# A nanobody against a helix and loop surface of a fungal effector domain

The surface covered by this nanobody consists mainly of one face of a helix and a neighbouring loop, which together present hydrophobic side chains interspersed with acidic ones. It belongs to the SMODS and SLOG-associating 2TM effector domain-containing protein from Pleosporineae. All structures and binding effects described here are computed, and none is measured.

Target sequence: MPIPVPPGALPEAHRVICIRSVRAAARGRFVDFEFSSMSSKKCAYCTFQNEKCVPLPTYVESEFSVFWQALGQYEVALGSDVIHDRHITEARVRAAAFALASCVQVATAQLKSVLVVDVLLADYYRVAEENRVLQVQMADLAAAVEKVAGAQVELTKALQGLVEGGSRGGKRQRGGRGGRPSGGRGNRYDGGLRGEVGAESDSELSDVPHELSGDEMNLP

Starting nanobody: QVKLQQSGGGLVQPGGSLRLSCAASESITGLNAMGWYRQAPGNQRELVATITNFGYTKYADSVKGRFTISRDNAKNTVYLQMNNLEPGDTAVYYCNLVRFDKDGDLRDYWGQGTQVTVSS

Numbering runs sequentially along each chain and follows no antibody scheme. Every swap is made in the nanobody, and each mutant is built on, and compared with, the best design so far.

## The helix face and its margins

The first mutant is A33V+D103Y. Ala33 in CDR1 only grazes target Glu75 and Gly79, while Asp103 in CDR3 has no lasting contact. The pair is predicted to be advantageous and is carried forward. Val33 rests against target Glu75, Leu78 and Gly79, and Tyr103 reaches target Phe48, although binder Thr50 loses Gly79. Added hydrophobic contact probably explains the gain, to which either swap may contribute.

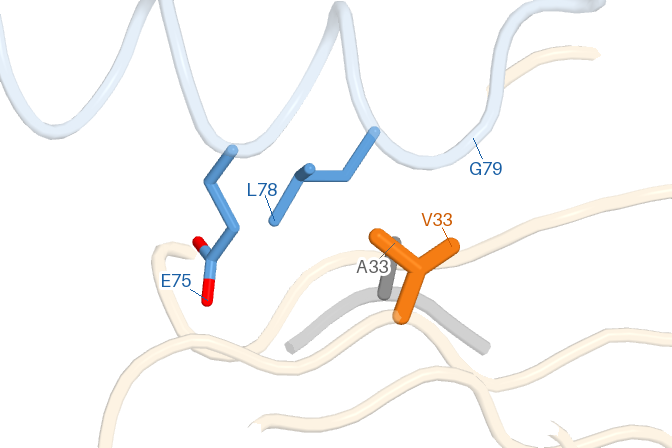
A33V beside target Glu75, Leu78 and Gly79, with the old side chain gray, the new one orange and target residues blue. In every panel, a dashed line is a polar contact in that particular model; the text follows the consensus of the predictions, so the two can differ.

Y56N+K102R replaces a CDR2 tyrosine lying on target Gly72 and Val76, and a CDR3 lysine that brushes target Phe48. This mutant is also predicted to be advantageous, and both swaps stay. Asn56 keeps only the Val76 contact, Arg102 settles against Phe48, and binder Phe100 gains target Leu78. Arginine's flat guanidinium group may suit the aromatic ring, though its effect is not isolated.

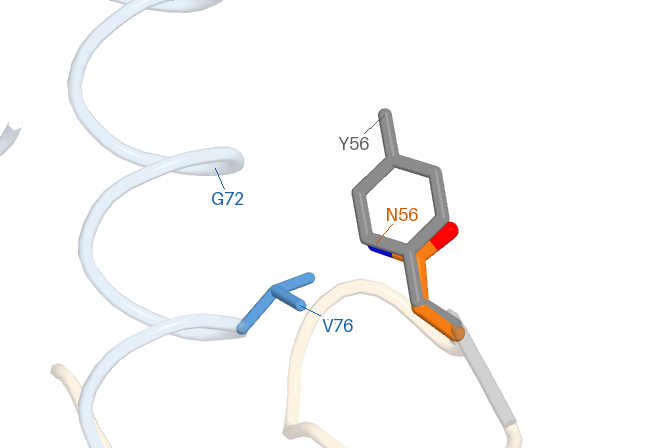
Y56N with target Gly72 and Val76.

L106R puts a charge in place of a CDR3 leucine that touches target Leu78. The swap is predicted to be tolerated, with essentially no change, and leucine is retained. Arg106 lies against target Arg86, where repulsion between like charges may cancel any benefit of the contact.

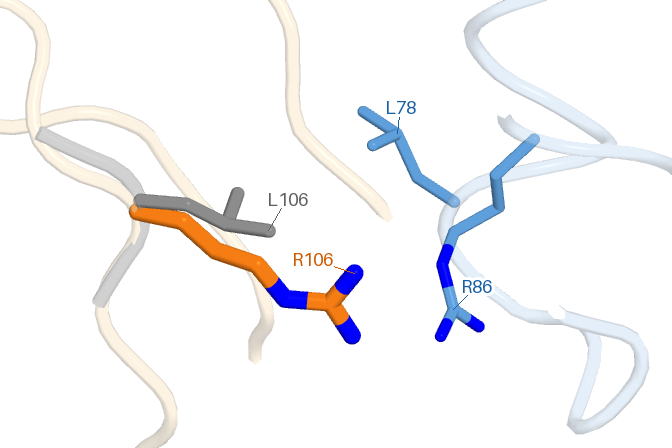
L106R with target Leu78 and Arg86.

In CDR2, T52L removes a threonine that hydrogen-bonds to target Glu75 and fits against both it and Val76. The change is predicted to be severely damaging. No reliable binding pose emerges, plausibly because leucine lacks the hydroxyl and is too bulky for this spot on the helix.

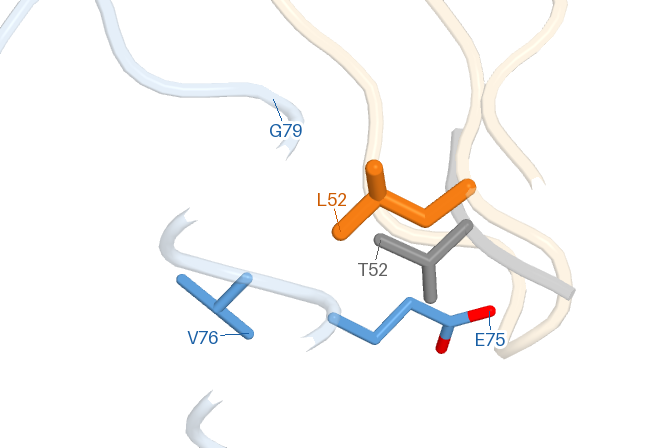
T52L with target Glu75, Val76 and Gly79.

## Between the helix and the loop

T29Y+L31K alters CDR1. Binder Thr29 hydrogen-bonds to target Asp32 and touches Glu34, while binder Leu31 sits among target Phe30, Phe33, Leu71, Tyr74 and Glu75. The combination is predicted to be highly damaging, and the nanobody can no longer be placed with confidence. Burying lysine in a largely hydrophobic pocket is a likely cause, but the tyrosine may contribute.

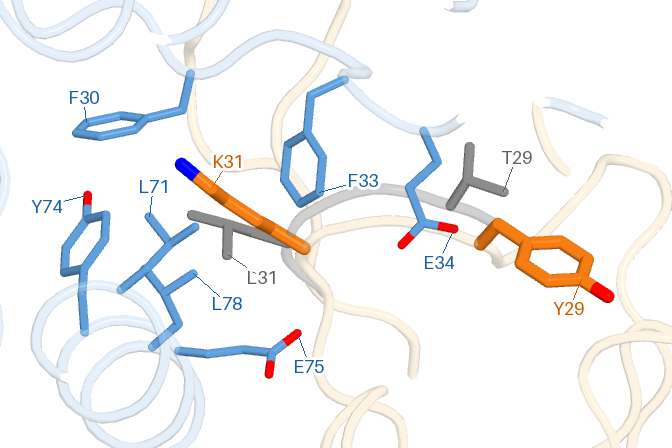
T29Y+L31K laid onto the earlier design's pose, with target Phe30, Phe33, Glu34, Leu71, Tyr74, Glu75 and Leu78.

N32S+F54W changes two residues that make backbone hydrogen bonds with target Glu75. Phe54 also lies across target Trp68, Leu71, Gly72 and Glu75. A strongly damaging effect is predicted. Ser32 preserves its bond, whereas Trp54 stays on Trp68, Leu71 and Gly72 but loses its hold on Glu75. This suggests that the larger ring fits poorly, without excluding a cost from serine.

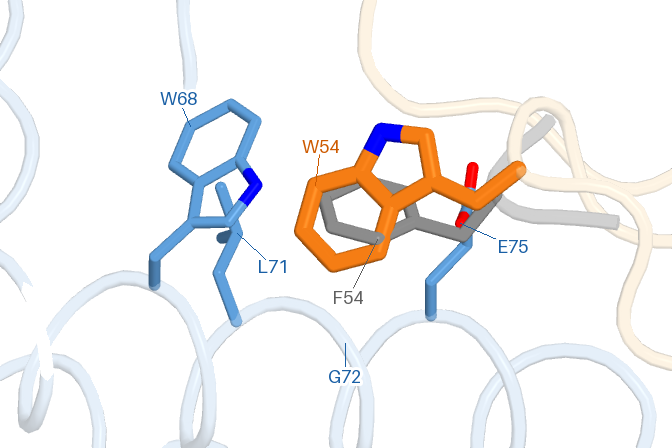
F54W with target Trp68, Leu71, Gly72 and Glu75.

F54L+L106V shrinks both that phenylalanine and the leucine resting on target Leu78. The mutant is predicted to be damaging. Leu54 keeps the bond to target Glu75 but loses Gly72, and Val106 only skims target Leu78 and Arg86. Looser packing at either site could be responsible.

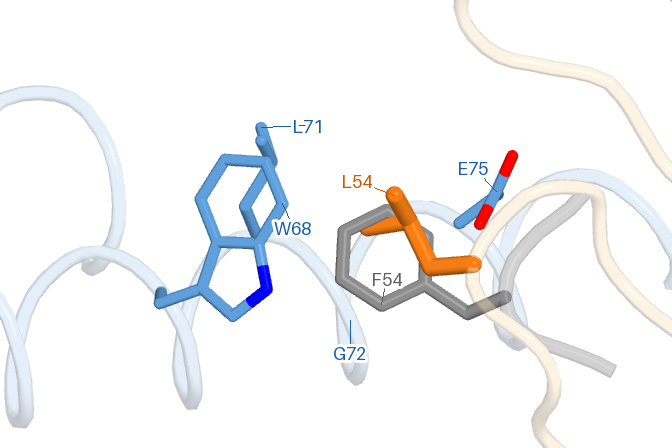
F54L with target Trp68, Leu71, Gly72 and Glu75.

V33F+L106E enlarges the valine set against target Glu75, Leu78 and Gly79, and makes the leucine beside Leu78 acidic. Together the swaps are predicted to be severely damaging. The pose shifts, Phe33 loses Glu75, and Glu106 forms a salt bridge with target Arg86. The ring may be too large to sit so near the helix, and the new ion pair does not rescue the mutant.

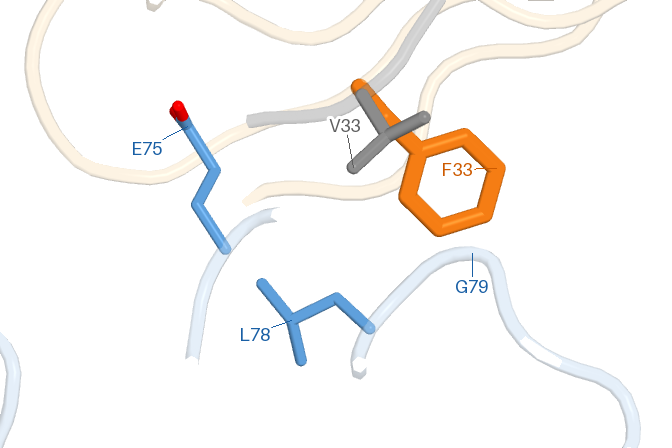
V33F with target Glu75, Leu78 and Gly79.

## The acidic edge of the loop

T29G removes the side chain that hydrogen-bonds to target Asp32 and leans on Glu34. The swap is predicted to be advantageous and joins the best design so far. Gly29 itself makes little contact, but binder Gly30 gains a backbone hydrogen bond to Asp32. Glycine's flexibility probably lets CDR1 align more closely with the target loop.

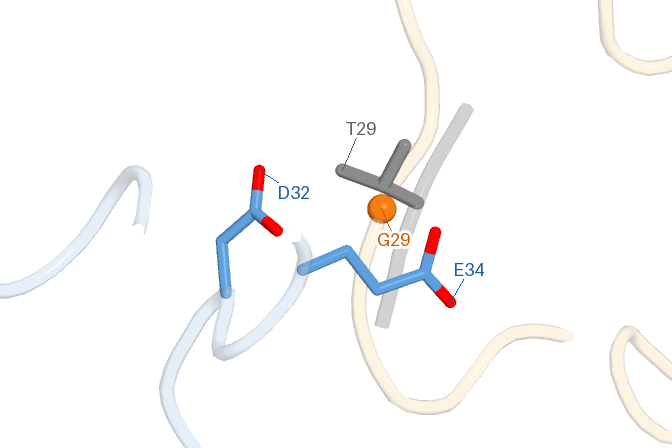
T29G with target Asp32 and Glu34.

In N53D+Y103F, the outgoing asparagine hydrogen-bonds to target Glu34 and has a backbone bond with Glu75. The tyrosine, at this stage, makes a backbone hydrogen bond with target Arg29. The pair is predicted to be strongly damaging. Asp53 keeps its backbone bond but brings negative charge close to both glutamates, while Phe103 scarcely reaches Arg29. Repulsion is the likeliest explanation, although the two effects cannot be separated.

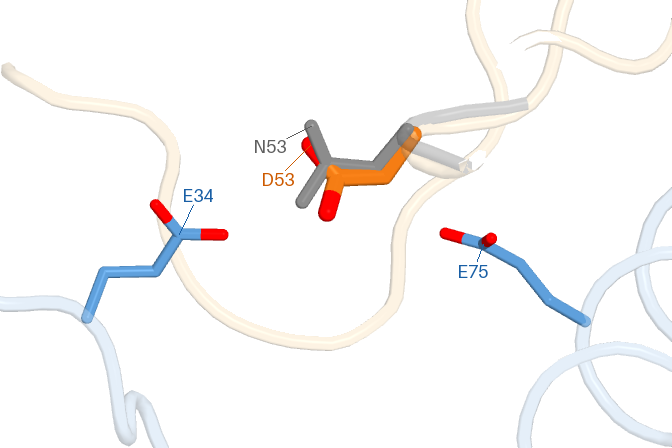
N53D with target Glu34 and Glu75.

## The aromatic contacts of CDR2 and CDR3

F54L+F100Y changes two rings: Phe54, on target Trp68, Leu71, Gly72 and Glu75, and Phe100, on target Phe30, Tyr74 and Leu78. The result is predicted to be damaging. Leu54 loses Leu71 and Gly72. Tyr100 adds a hydrogen bond to Tyr74, but both it and binder Leu31 part from Leu78. The new bond apparently does not repay the lost hydrophobic contact.

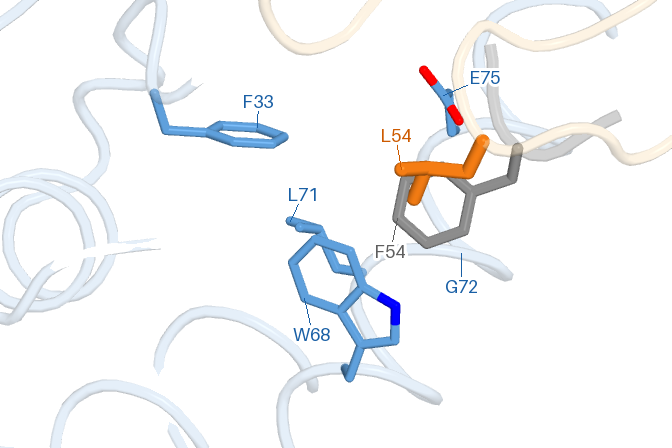
F54L with target Phe33, Trp68, Leu71, Gly72 and Glu75.

F54H+Y103W places a polar ring on the same helix patch and enlarges the residue bonded to target Arg29. This too is predicted to be damaging. Trp103 retains the backbone bond. His54 hydrogen-bonds to target Glu75 but leaves Trp68, Leu71 and Gly72, and binder Asn53 loses its bonds to target Glu34 and Glu75. These losses point towards a disturbed CDR2.

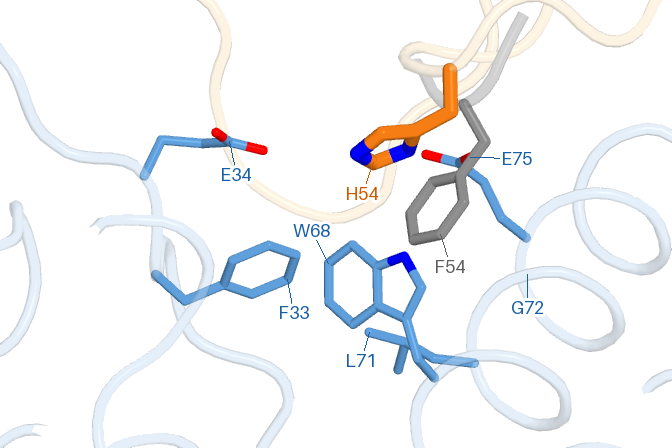
F54H with target Phe33, Glu34, Trp68, Leu71, Gly72 and Glu75.

G29Y+R102L replaces the CDR1 glycine that skirts target Asp32 and Glu34, and the arginine on target Phe48. A highly damaging effect is predicted. Tyr29 meets Glu34, and Leu102 touches target Asp32, Ala44 and Phe48. Binder Ser27 also bonds to Glu34, and binder Tyr103 returns to Phe48. However, binder Gly30 and Asn53 lose their hydrogen bonds to Asp32 and Glu34, respectively, which may matter more than the added contacts.

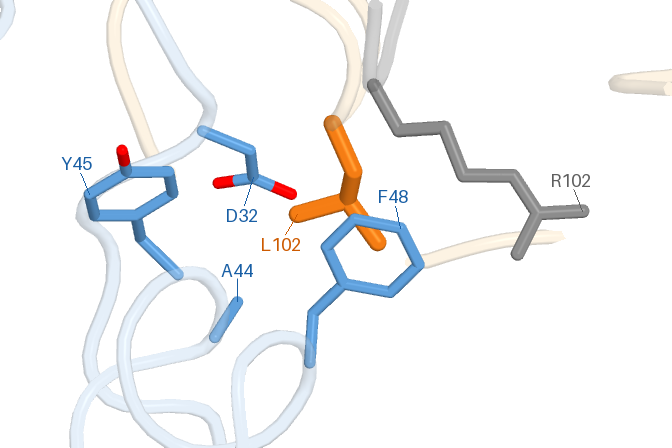
R102L with target Asp32, Ala44, Tyr45 and Phe48.

F54L+F100W again trims the ring beside target Trp68, while enlarging the one on target Phe30, Tyr74 and Leu78. The mutant is predicted to be severely damaging. Leu54 gives up target Leu71 and Gly72, and neither Trp100 nor binder Leu31 holds Leu78. Since F54L+F100Y costs less on the same background, tryptophan appears a poorer fit than tyrosine, perhaps through its bulk or the missing bond to Tyr74.

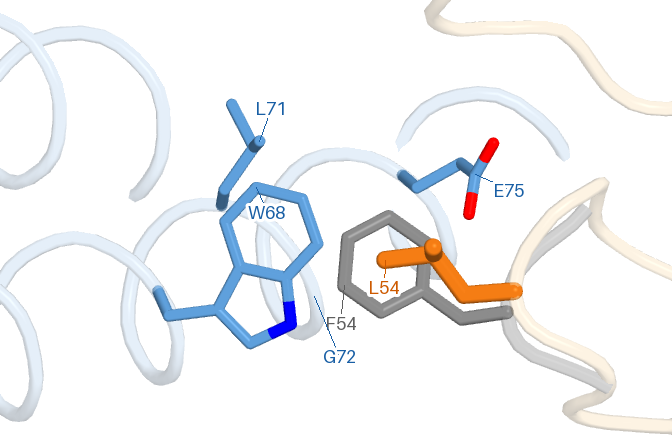
F54L beside target Trp68, Leu71, Gly72 and Glu75.

## The CDR1 backbone and the adjoining pocket

G30Y adds a large side chain to the residue that makes backbone hydrogen bonds with target Asp32 and Glu34. It is predicted to be strongly damaging. Tyr30 contacts target Phe33, Glu34 and Trp68, and binder Ser27 bonds to Glu34, but both backbone bonds disappear. Binder Leu31 also loses Phe33, and binder Asn53 its bond to Glu34. Close approach here probably depends on having no side chain.

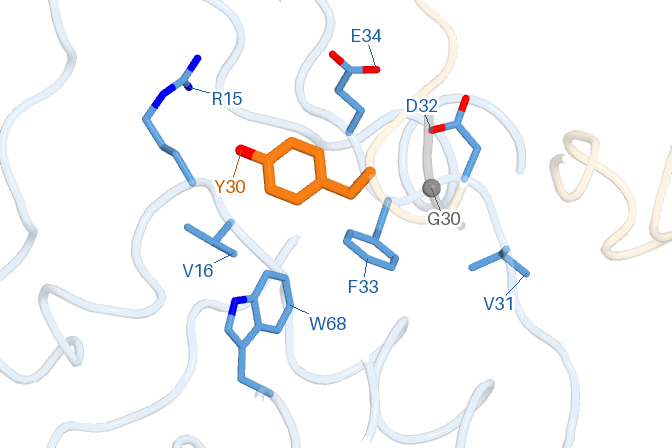
G30Y with target Arg15, Val16, Val31, Asp32, Phe33, Glu34 and Trp68.

G30A+L31F adds a methyl group to that glycine and enlarges the leucine enclosed by target Phe30, Phe33, Leu71, Tyr74, Glu75 and Leu78. These swaps are predicted to be highly damaging. With no dependable pose, contacts cannot explain the result, though crowding at either position is plausible.

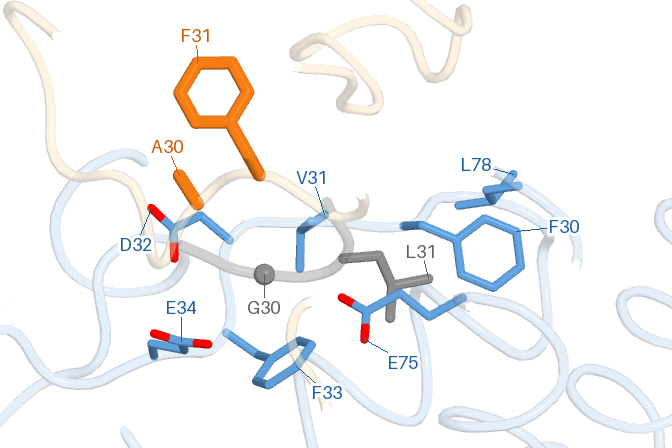
G30A+L31F laid onto the earlier design's pose, with target Phe30, Val31, Asp32, Phe33, Glu34, Glu75 and Leu78.

## The interface as a whole

The best design overall carries T29G+A33V+Y56N+K102R+D103Y. Together these swaps are predicted to be strongly advantageous relative to the start, and the interface is modelled with confidence.

Final nanobody: QVKLQQSGGGLVQPGGSLRLSCAASESIGGLNVMGWYRQAPGNQRELVATITNFGNTKYADSVKGRFTISRDNAKNTVYLQMNNLEPGDTAVYYCNLVRFDRYGDLRDYWGQGTQVTVSS

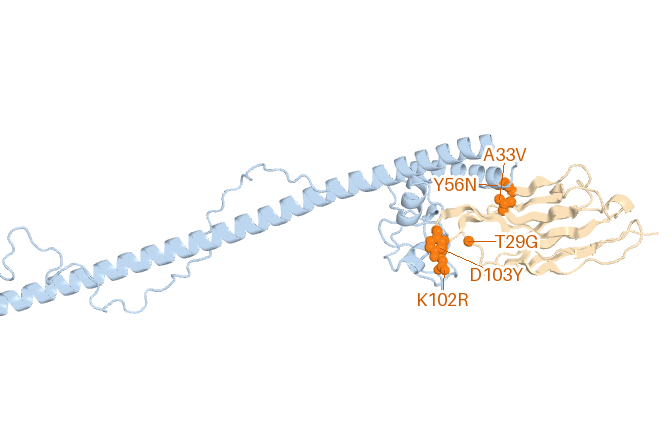
The final complex, with the target pale blue, the nanobody pale orange and side chains that differ from the start as orange spheres.

The predictions favor a binder that covers the helix with closely sized hydrophobic groups: Leu31 in the pocket between helix and loop, Val33 near target Gly79, Phe54 over target Gly72, and Phe100 against target Phe30, Tyr74 and Leu78. Around target Glu34 and Glu75 they favor small, neutral polar residues, namely binder Asn32, Thr52 and Asn53. Along the target loop they favor glycine at binder positions 29 and 30, which appears to allow backbone hydrogen bonding. At the margins, binder Asn56, Arg102 and Tyr103 belong to favorable pairs, and position 106 accepts leucine or arginine.

They disfavor bulk at binder positions 29, 30, 33 and 52, charge or a ring at 31, an acid at 53, and the tested replacements for either phenylalanine, although much of this evidence comes from paired swaps. New contacts bring no predicted benefit in mutants that give up the backbone bonds to the target loop or the fit around target Glu75.